How does a binder grip a surface that offers so little to hold? The target is a DUF2807 domain-containing protein from Flavobacteriaceae, and the site is a run of strands and loops made largely of alanine, serine and glycine, with a few charged residues at its margins. The structures here are models, and every verdict on binding is a prediction drawn from them rather than a measurement.

Target sequence: MKSFKLLICSLLISTMAHAQWWGSKGIKGNGKMTTETRTTSDYDGVRCAGSMDFILVAGDEGKITLEGEENLLKYIVTEIKNDQLVVKIEKGVNIKPSWGKTIKITIPFEDIENVSLAGSGDLWNKDIIRSDKLDVSLAGSGDIVLDIESQDVKGSIAGSGDLRLKGSTNDLEASVAGSGDFHGFDLDANNTVVSVAGSGDAKVVSKVSLKARVSGSGDIEYRGNPSKEDTKVSGSGSISN

Starting binder, a helical minibinder of 73 residues: DDEEKIKRIVKYMNGEEEELPIEDIEDIPEFVKLRVLLYKYLEKNTDLSDEEIEKKIDKVFDKLLEKFINKDN

Each mutant is built on the incumbent, the best design so far, and compared with it. Target residues are always marked as such; all others belong to the binder.

Problem: Loop residue E26 makes a backbone hydrogen bond to target R47. What does E26M do?

Solution: It is predicted to be deleterious. M26 makes no lasting contact. Methionine has the same backbone, so the effect may be indirect, perhaps through losing a negative charge near the arginine.

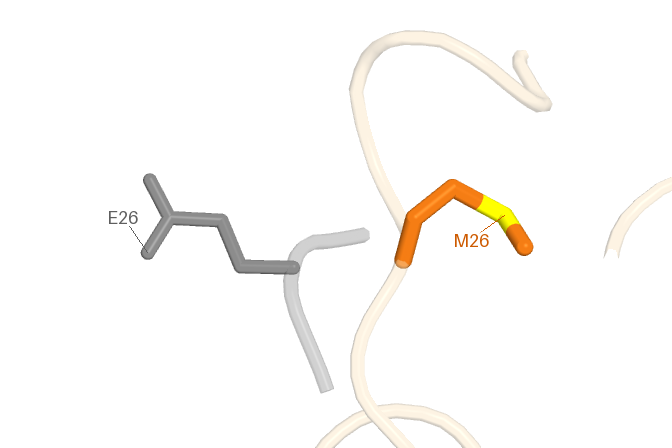
E26M, with no target residue near enough to draw; in the close-ups, old side chains are gray, new ones orange and target residues blue. Each close-up shows one of several predicted models, with close polar atoms joined by dashes; the discussion ignores those that don't recur across predictions.

Problem: L65, in helix 3, rests against target A139. How does L65E fare?

Solution: It underperforms badly in silico. E65 hydrogen-bonds to the backbone of target G119 and G140, while E54 loses its bond to target S199. The new bonds probably cannot repay the cost of stripping water from a carboxylate and giving up a nonpolar contact.

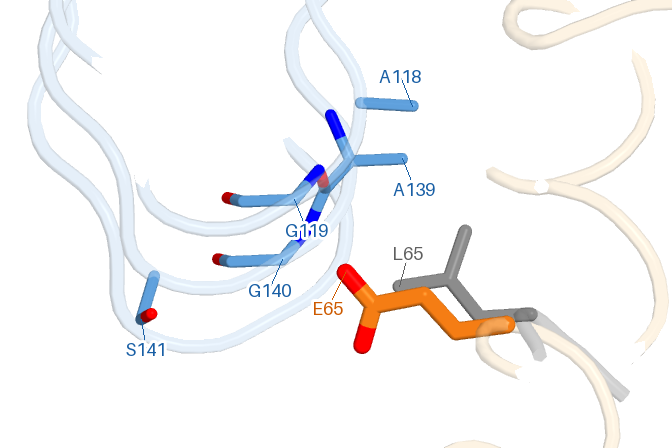
L65E beside target G119, A139 and G140.

Problem: E43 in helix 2 hydrogen-bonds to target S234, E54 in helix 3 bonds to target S179 and S199, and L65 covers target A139. What about E43H + E54N + L65I?

Solution: This mutant underperforms in silico. The binder shifts, H43 only grazes target S234, N54 lies against target G198, and I65 meets target A139 and A158. The glutamates' lost hydrogen bonds are a plausible cause.

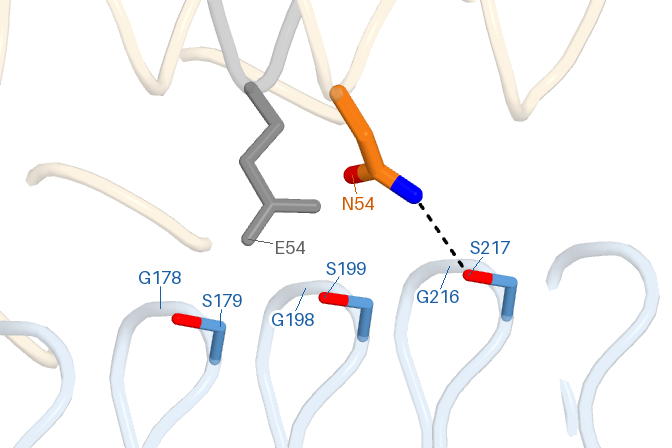
E54N near target S179, G198 and S199.

Problem: R35, in helix 2, lies across target A158 and A177 and hydrogen-bonds to the latter's backbone. K40 and K71 just brush target S215 and K88, respectively. What follows from R35H + K40E + K71M?

Solution: The combination is predicted to be strongly deleterious. In a shifted pose, H35 keeps only a packing contact with target A177, E40 has no steady partner, and M71 stays marginal. Histidine may lack arginine's reach, though the substitutions cannot be separated.

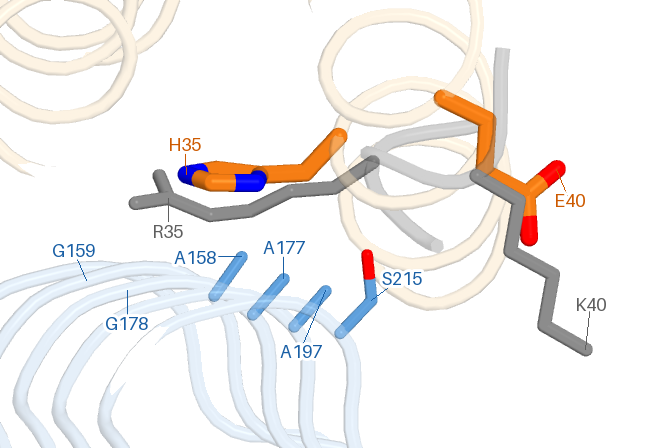
R35H + K40E with target A158, A177 and S215.

Problem: E43 and E54 bond to target serines, and L65 meets target A139. How does E43T + E54S + L65I compare?

Solution: The incumbent outperforms it in silico. T43 loses contact, S54 scarcely reaches target G198 and S199, and I65 sits against target A139 and G140. The shorter polar side chains seem unable to span the gap.

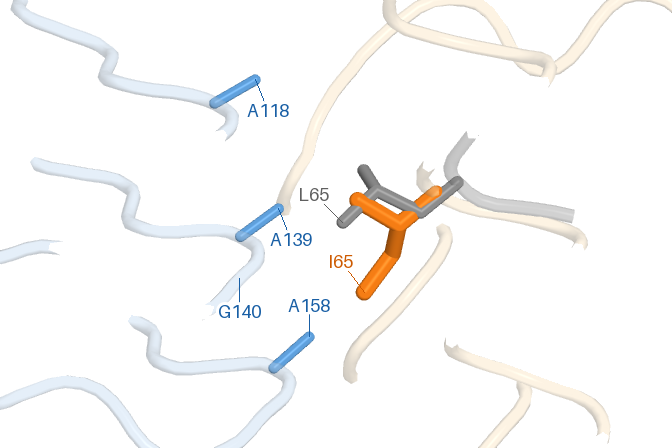
L65I beside target A139 and G140.

Problem: Y39, in helix 2, covers target A197, G198, S215 and G216. K40 skims target S215, and E54 bonds to target S179 and S199. What does Y39L + K40R + E54D do?

Solution: It is predicted to be highly deleterious. The binder moves, L39 retains only target S215, R40 finds no partner, and D54 touches target G198 and bonds to target S217. Leucine probably covers this flat patch less well than a ring, although the change at 54 may also contribute.

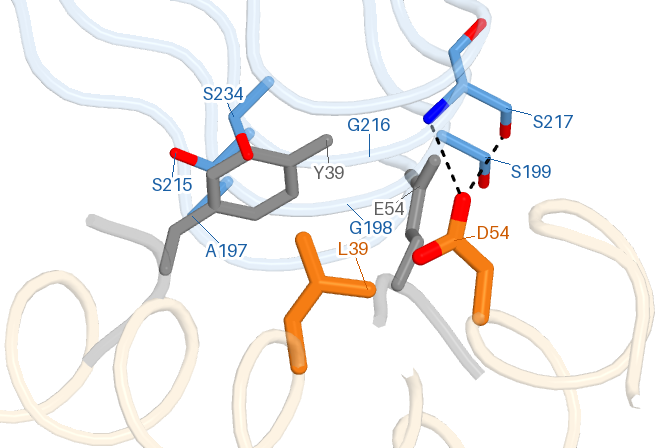
Y39L + E54D near target A197, S199, S215 and S217.

Problem: E54 bonds to the backbone of target S179 and to target S199. What happens with E54R alone?

Solution: It underperforms severely in silico, and the model cannot place it reliably, so its contacts are uncertain. Loop backbone NH groups and serine hydroxyls can hold a carboxylate, and a bulky cation is presumably a poor replacement.

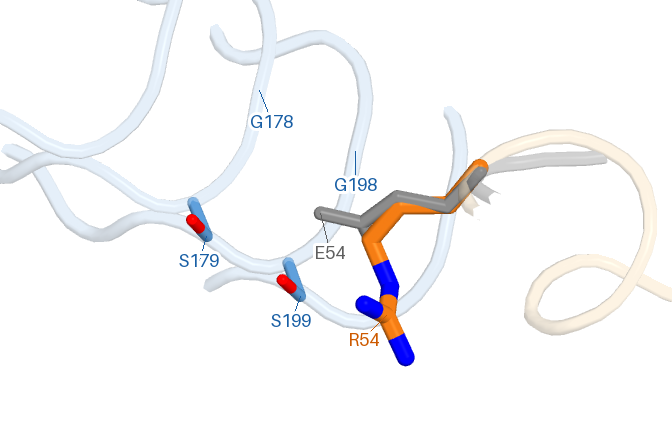
E54R near target S179 and S199.

Problem: I28, in helix 2, contacts target A118, S137, L138 and A139. What is the effect of I28V?

Solution: The substitution is predicted to be beneficial, and this mutant becomes the incumbent. V28 trades target A118 for target S116 and keeps the rest. F31 now reaches target A139 and F68 reaches target A118, so removing a methyl group may let the neighbours settle closer.

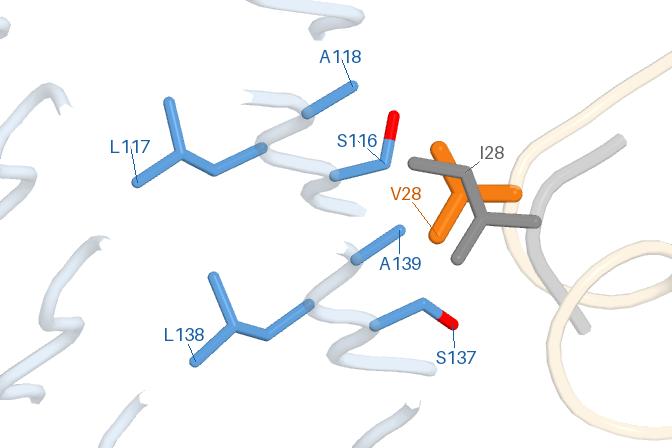
I28V among target S116, A118, S137 and A139.

Problem: R35 bonds to the backbone of target A177, E43 to target S234, and E54 to target S199. How does R35Q + E43M + E54D fare?

Solution: In silico, it underperforms by a wide margin. Q35 still lies on target A158 and A177, M43 rests on target S215 and S234, and D54 hardly reaches target S199. None keeps its hydrogen bonding, which likely accounts for the drop.

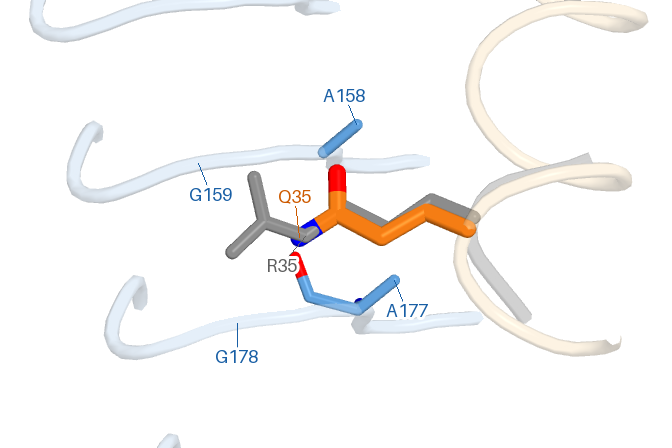
R35Q beside target A158 and A177.

Problem: P29 sits on target S137, Y39 spans the patch around target G198 and S215, and I69 touches target A118. What about P29K + Y39K + I69V?

Solution: Together they are predicted to be strongly deleterious. The pose changes, and K29 forms a salt bridge with target E173 but also approaches the like-charged target K154. K39 bonds to the backbone of target S234, and V69 contacts target A118 and A139. The new polar contacts apparently do not replace the ring and proline packing.

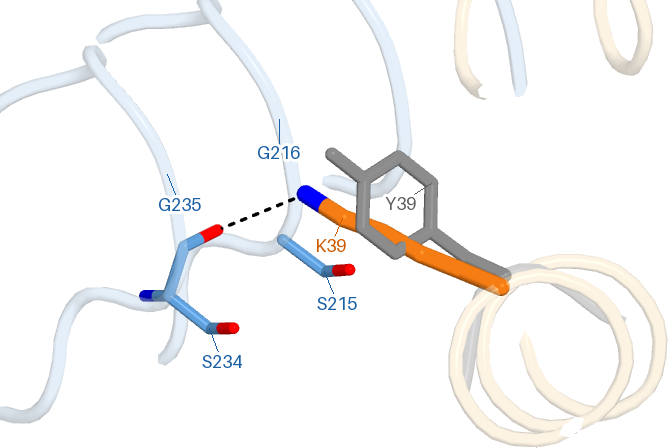
Y39K near target S215, G216 and S234, with the old binder laid onto the new pose.

Problem: P29 meets target S137, F31 lies on target A139 and A158, and E54 bonds to target S199. What does P29K + F31M + E54K do?

Solution: It greatly underperforms in silico. K29 forms a salt bridge with target D135, but M31 and K54 only skim the surface. A positive charge at 54 is a likely contributor, given E54R.

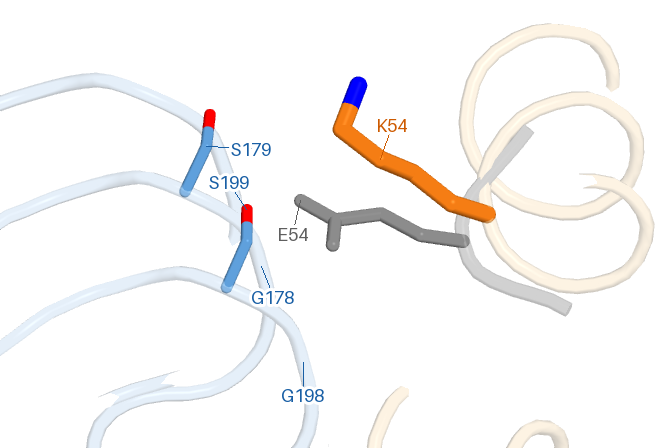
E54K near target S179 and S199.

Problem: In this incumbent, E26 brushes target R47, N70 brushes target K91 and G92, and N73 makes a backbone hydrogen bond to target K81. How does E26D + N70Y + N73F compare?

Solution: The prediction is that it is deleterious. D26 makes a backbone bond to target R47 and Y70 rests on target G50, while F73 leaves target K81 and only grazes target V86 and K88. These mixed changes give no clear explanation.

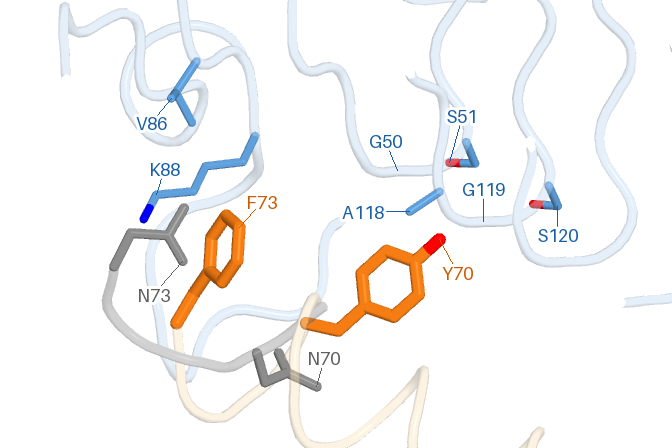
N70Y + N73F near target G50, V86 and K88.

Problem: F31 lies on target A139 and A158, D50 in helix 3 touches target G216, and N70 brushes target K91 and G92. What comes of F31I + D50F + N70Q?

Solution: This mutant outperforms in silico and becomes the incumbent, retaining V28. I31 makes little contact, but F50 spreads over target S215, G216, S234 and G235. Q70 bonds to the backbone of target G92, and Y39 to that of target S215. A ring lying on exposed glycines is an attractive explanation, but no substitution is tested alone.

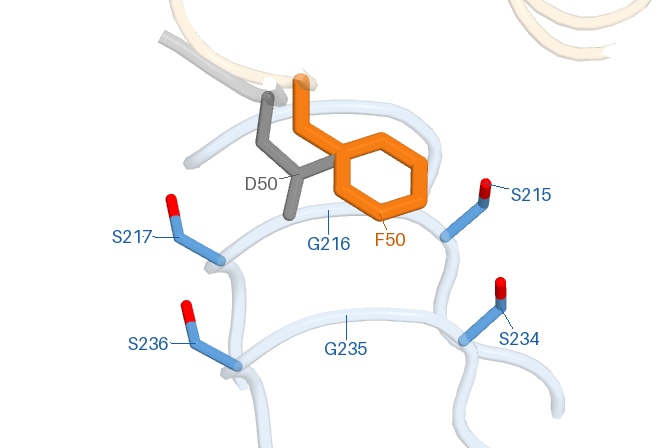
D50F beside target S215, G216, S234 and G235.

Problem: R35 bonds to target A177, E43 now bonds to target S215 and S234, and D47 has no regular partner. What does R35Q + E43M + D47K do?

Solution: It is predicted to be strongly deleterious. Q35 keeps the bond to target A177 this time, and K47 stays clear of the target. M43 merely rests on target S215, which Y39 no longer contacts. Disruption around that serine may be responsible.

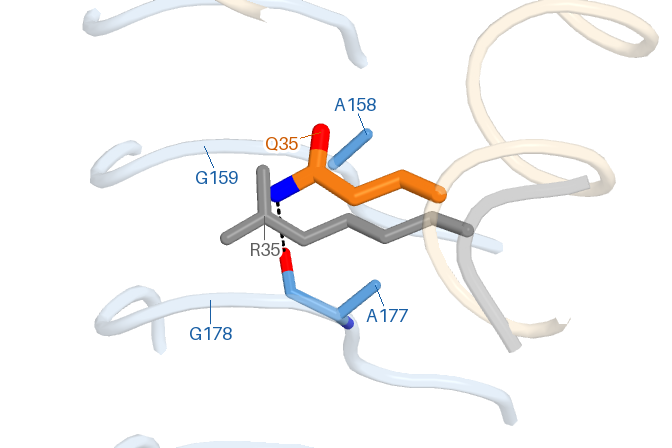
R35Q with target A158 and A177.

Problem: P29 contacts target S137, E43 bonds to target S215 and S234, and N73 to target K81. How does P29S + E43M + N73D fare?

Solution: It underperforms in silico. S29 makes only glancing contact, and M43 cannot replace the glutamate's bonds. D73 keeps its backbone bond to target K81 but approaches the like-charged target E79. Any of these could contribute.

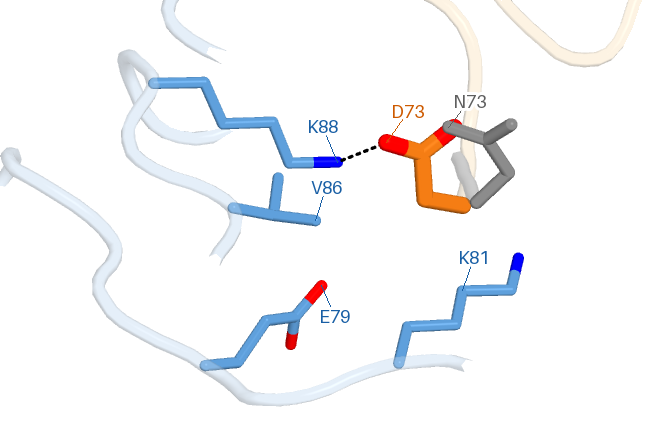
N73D near target E79 and K81.

Problem: D2 and K40 have no stable target contacts, while E54 touches target G198 and bonds to target S199. What about D2N + K40I + E54D?

Solution: The mutant is predicted to be deleterious. N2 and I40 remain outside the interface, and D54 loses the hydrogen bonds. Aspartate keeps the charge but is a methylene shorter, suggesting that reach matters here.

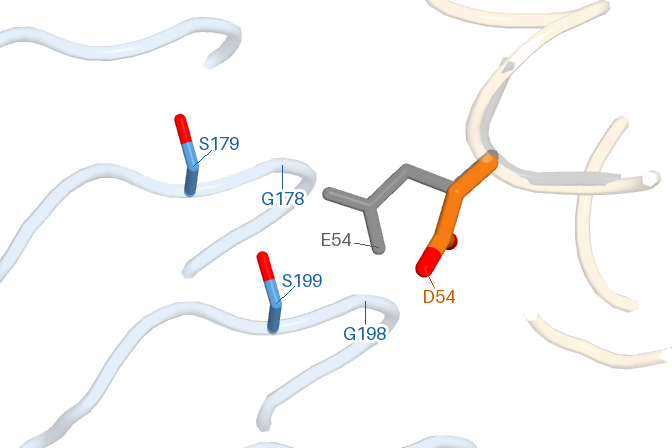
E54D near target G198 and S199.

Problem: The terminal N73 makes a backbone hydrogen bond to target K81. What does N73D do alone?

Solution: It is predicted to be neutral, and the incumbent stays. D73 loses the bond and just skims target E79 and K88, so that contact seems dispensable. This points to P29S, E43M or both as the trouble in the earlier combination.

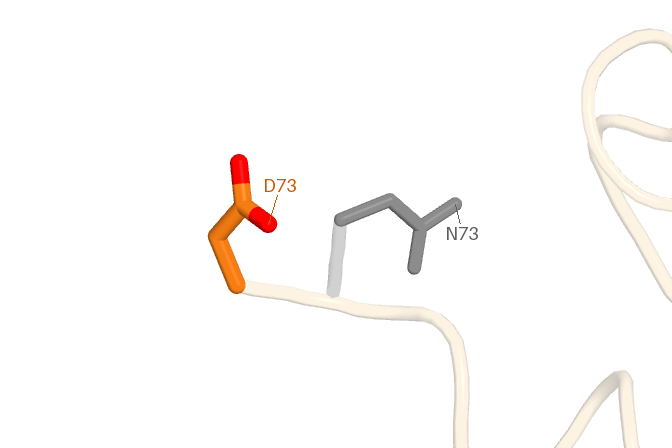
N73D with the old binder laid onto the new pose and no target residue near enough to draw.

The best design carries I28V + F31I + D50F + N70Q. It far outperforms the start in silico, and its interface is modelled with confidence.

Final sequence: DDEEKIKRIVKYMNGEEEELPIEDIEDVPEIVKLRVLLYKYLEKNTDLSFEEIEKKIDKVFDKLLEKFIQKDN

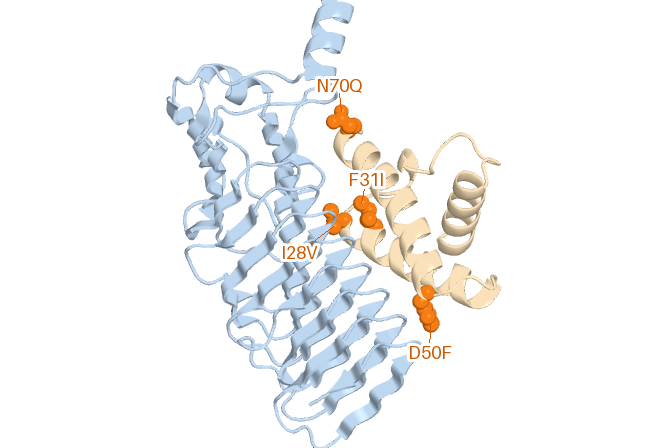
The final complex, with the target pale blue, the binder pale orange and side chains that differ from the start as orange spheres.

The predictions favor nonpolar cover for this target's small residues. That means valine at 28 against the target strand from S137 to A139, P29 beside it, V32 against target S156 to A158, and L65 and I69 on target A139 and A118. The flat patch around target G198, S215 and G235 appears to suit rings at 39 and 50, though the evidence for both comes from combined substitutions.

They also favor polar side chains long enough to reach their partners: R35 to the backbone of target A177, E43 to target S215 and S234, E54 to target S199, and possibly Q70 to target G92. The changes to avoid, by these models, are a carboxylate at 65, methionine at 26, a positive or shorter side chain at 54, and probably any trade of established packing and hydrogen bonds for a salt bridge at the rim.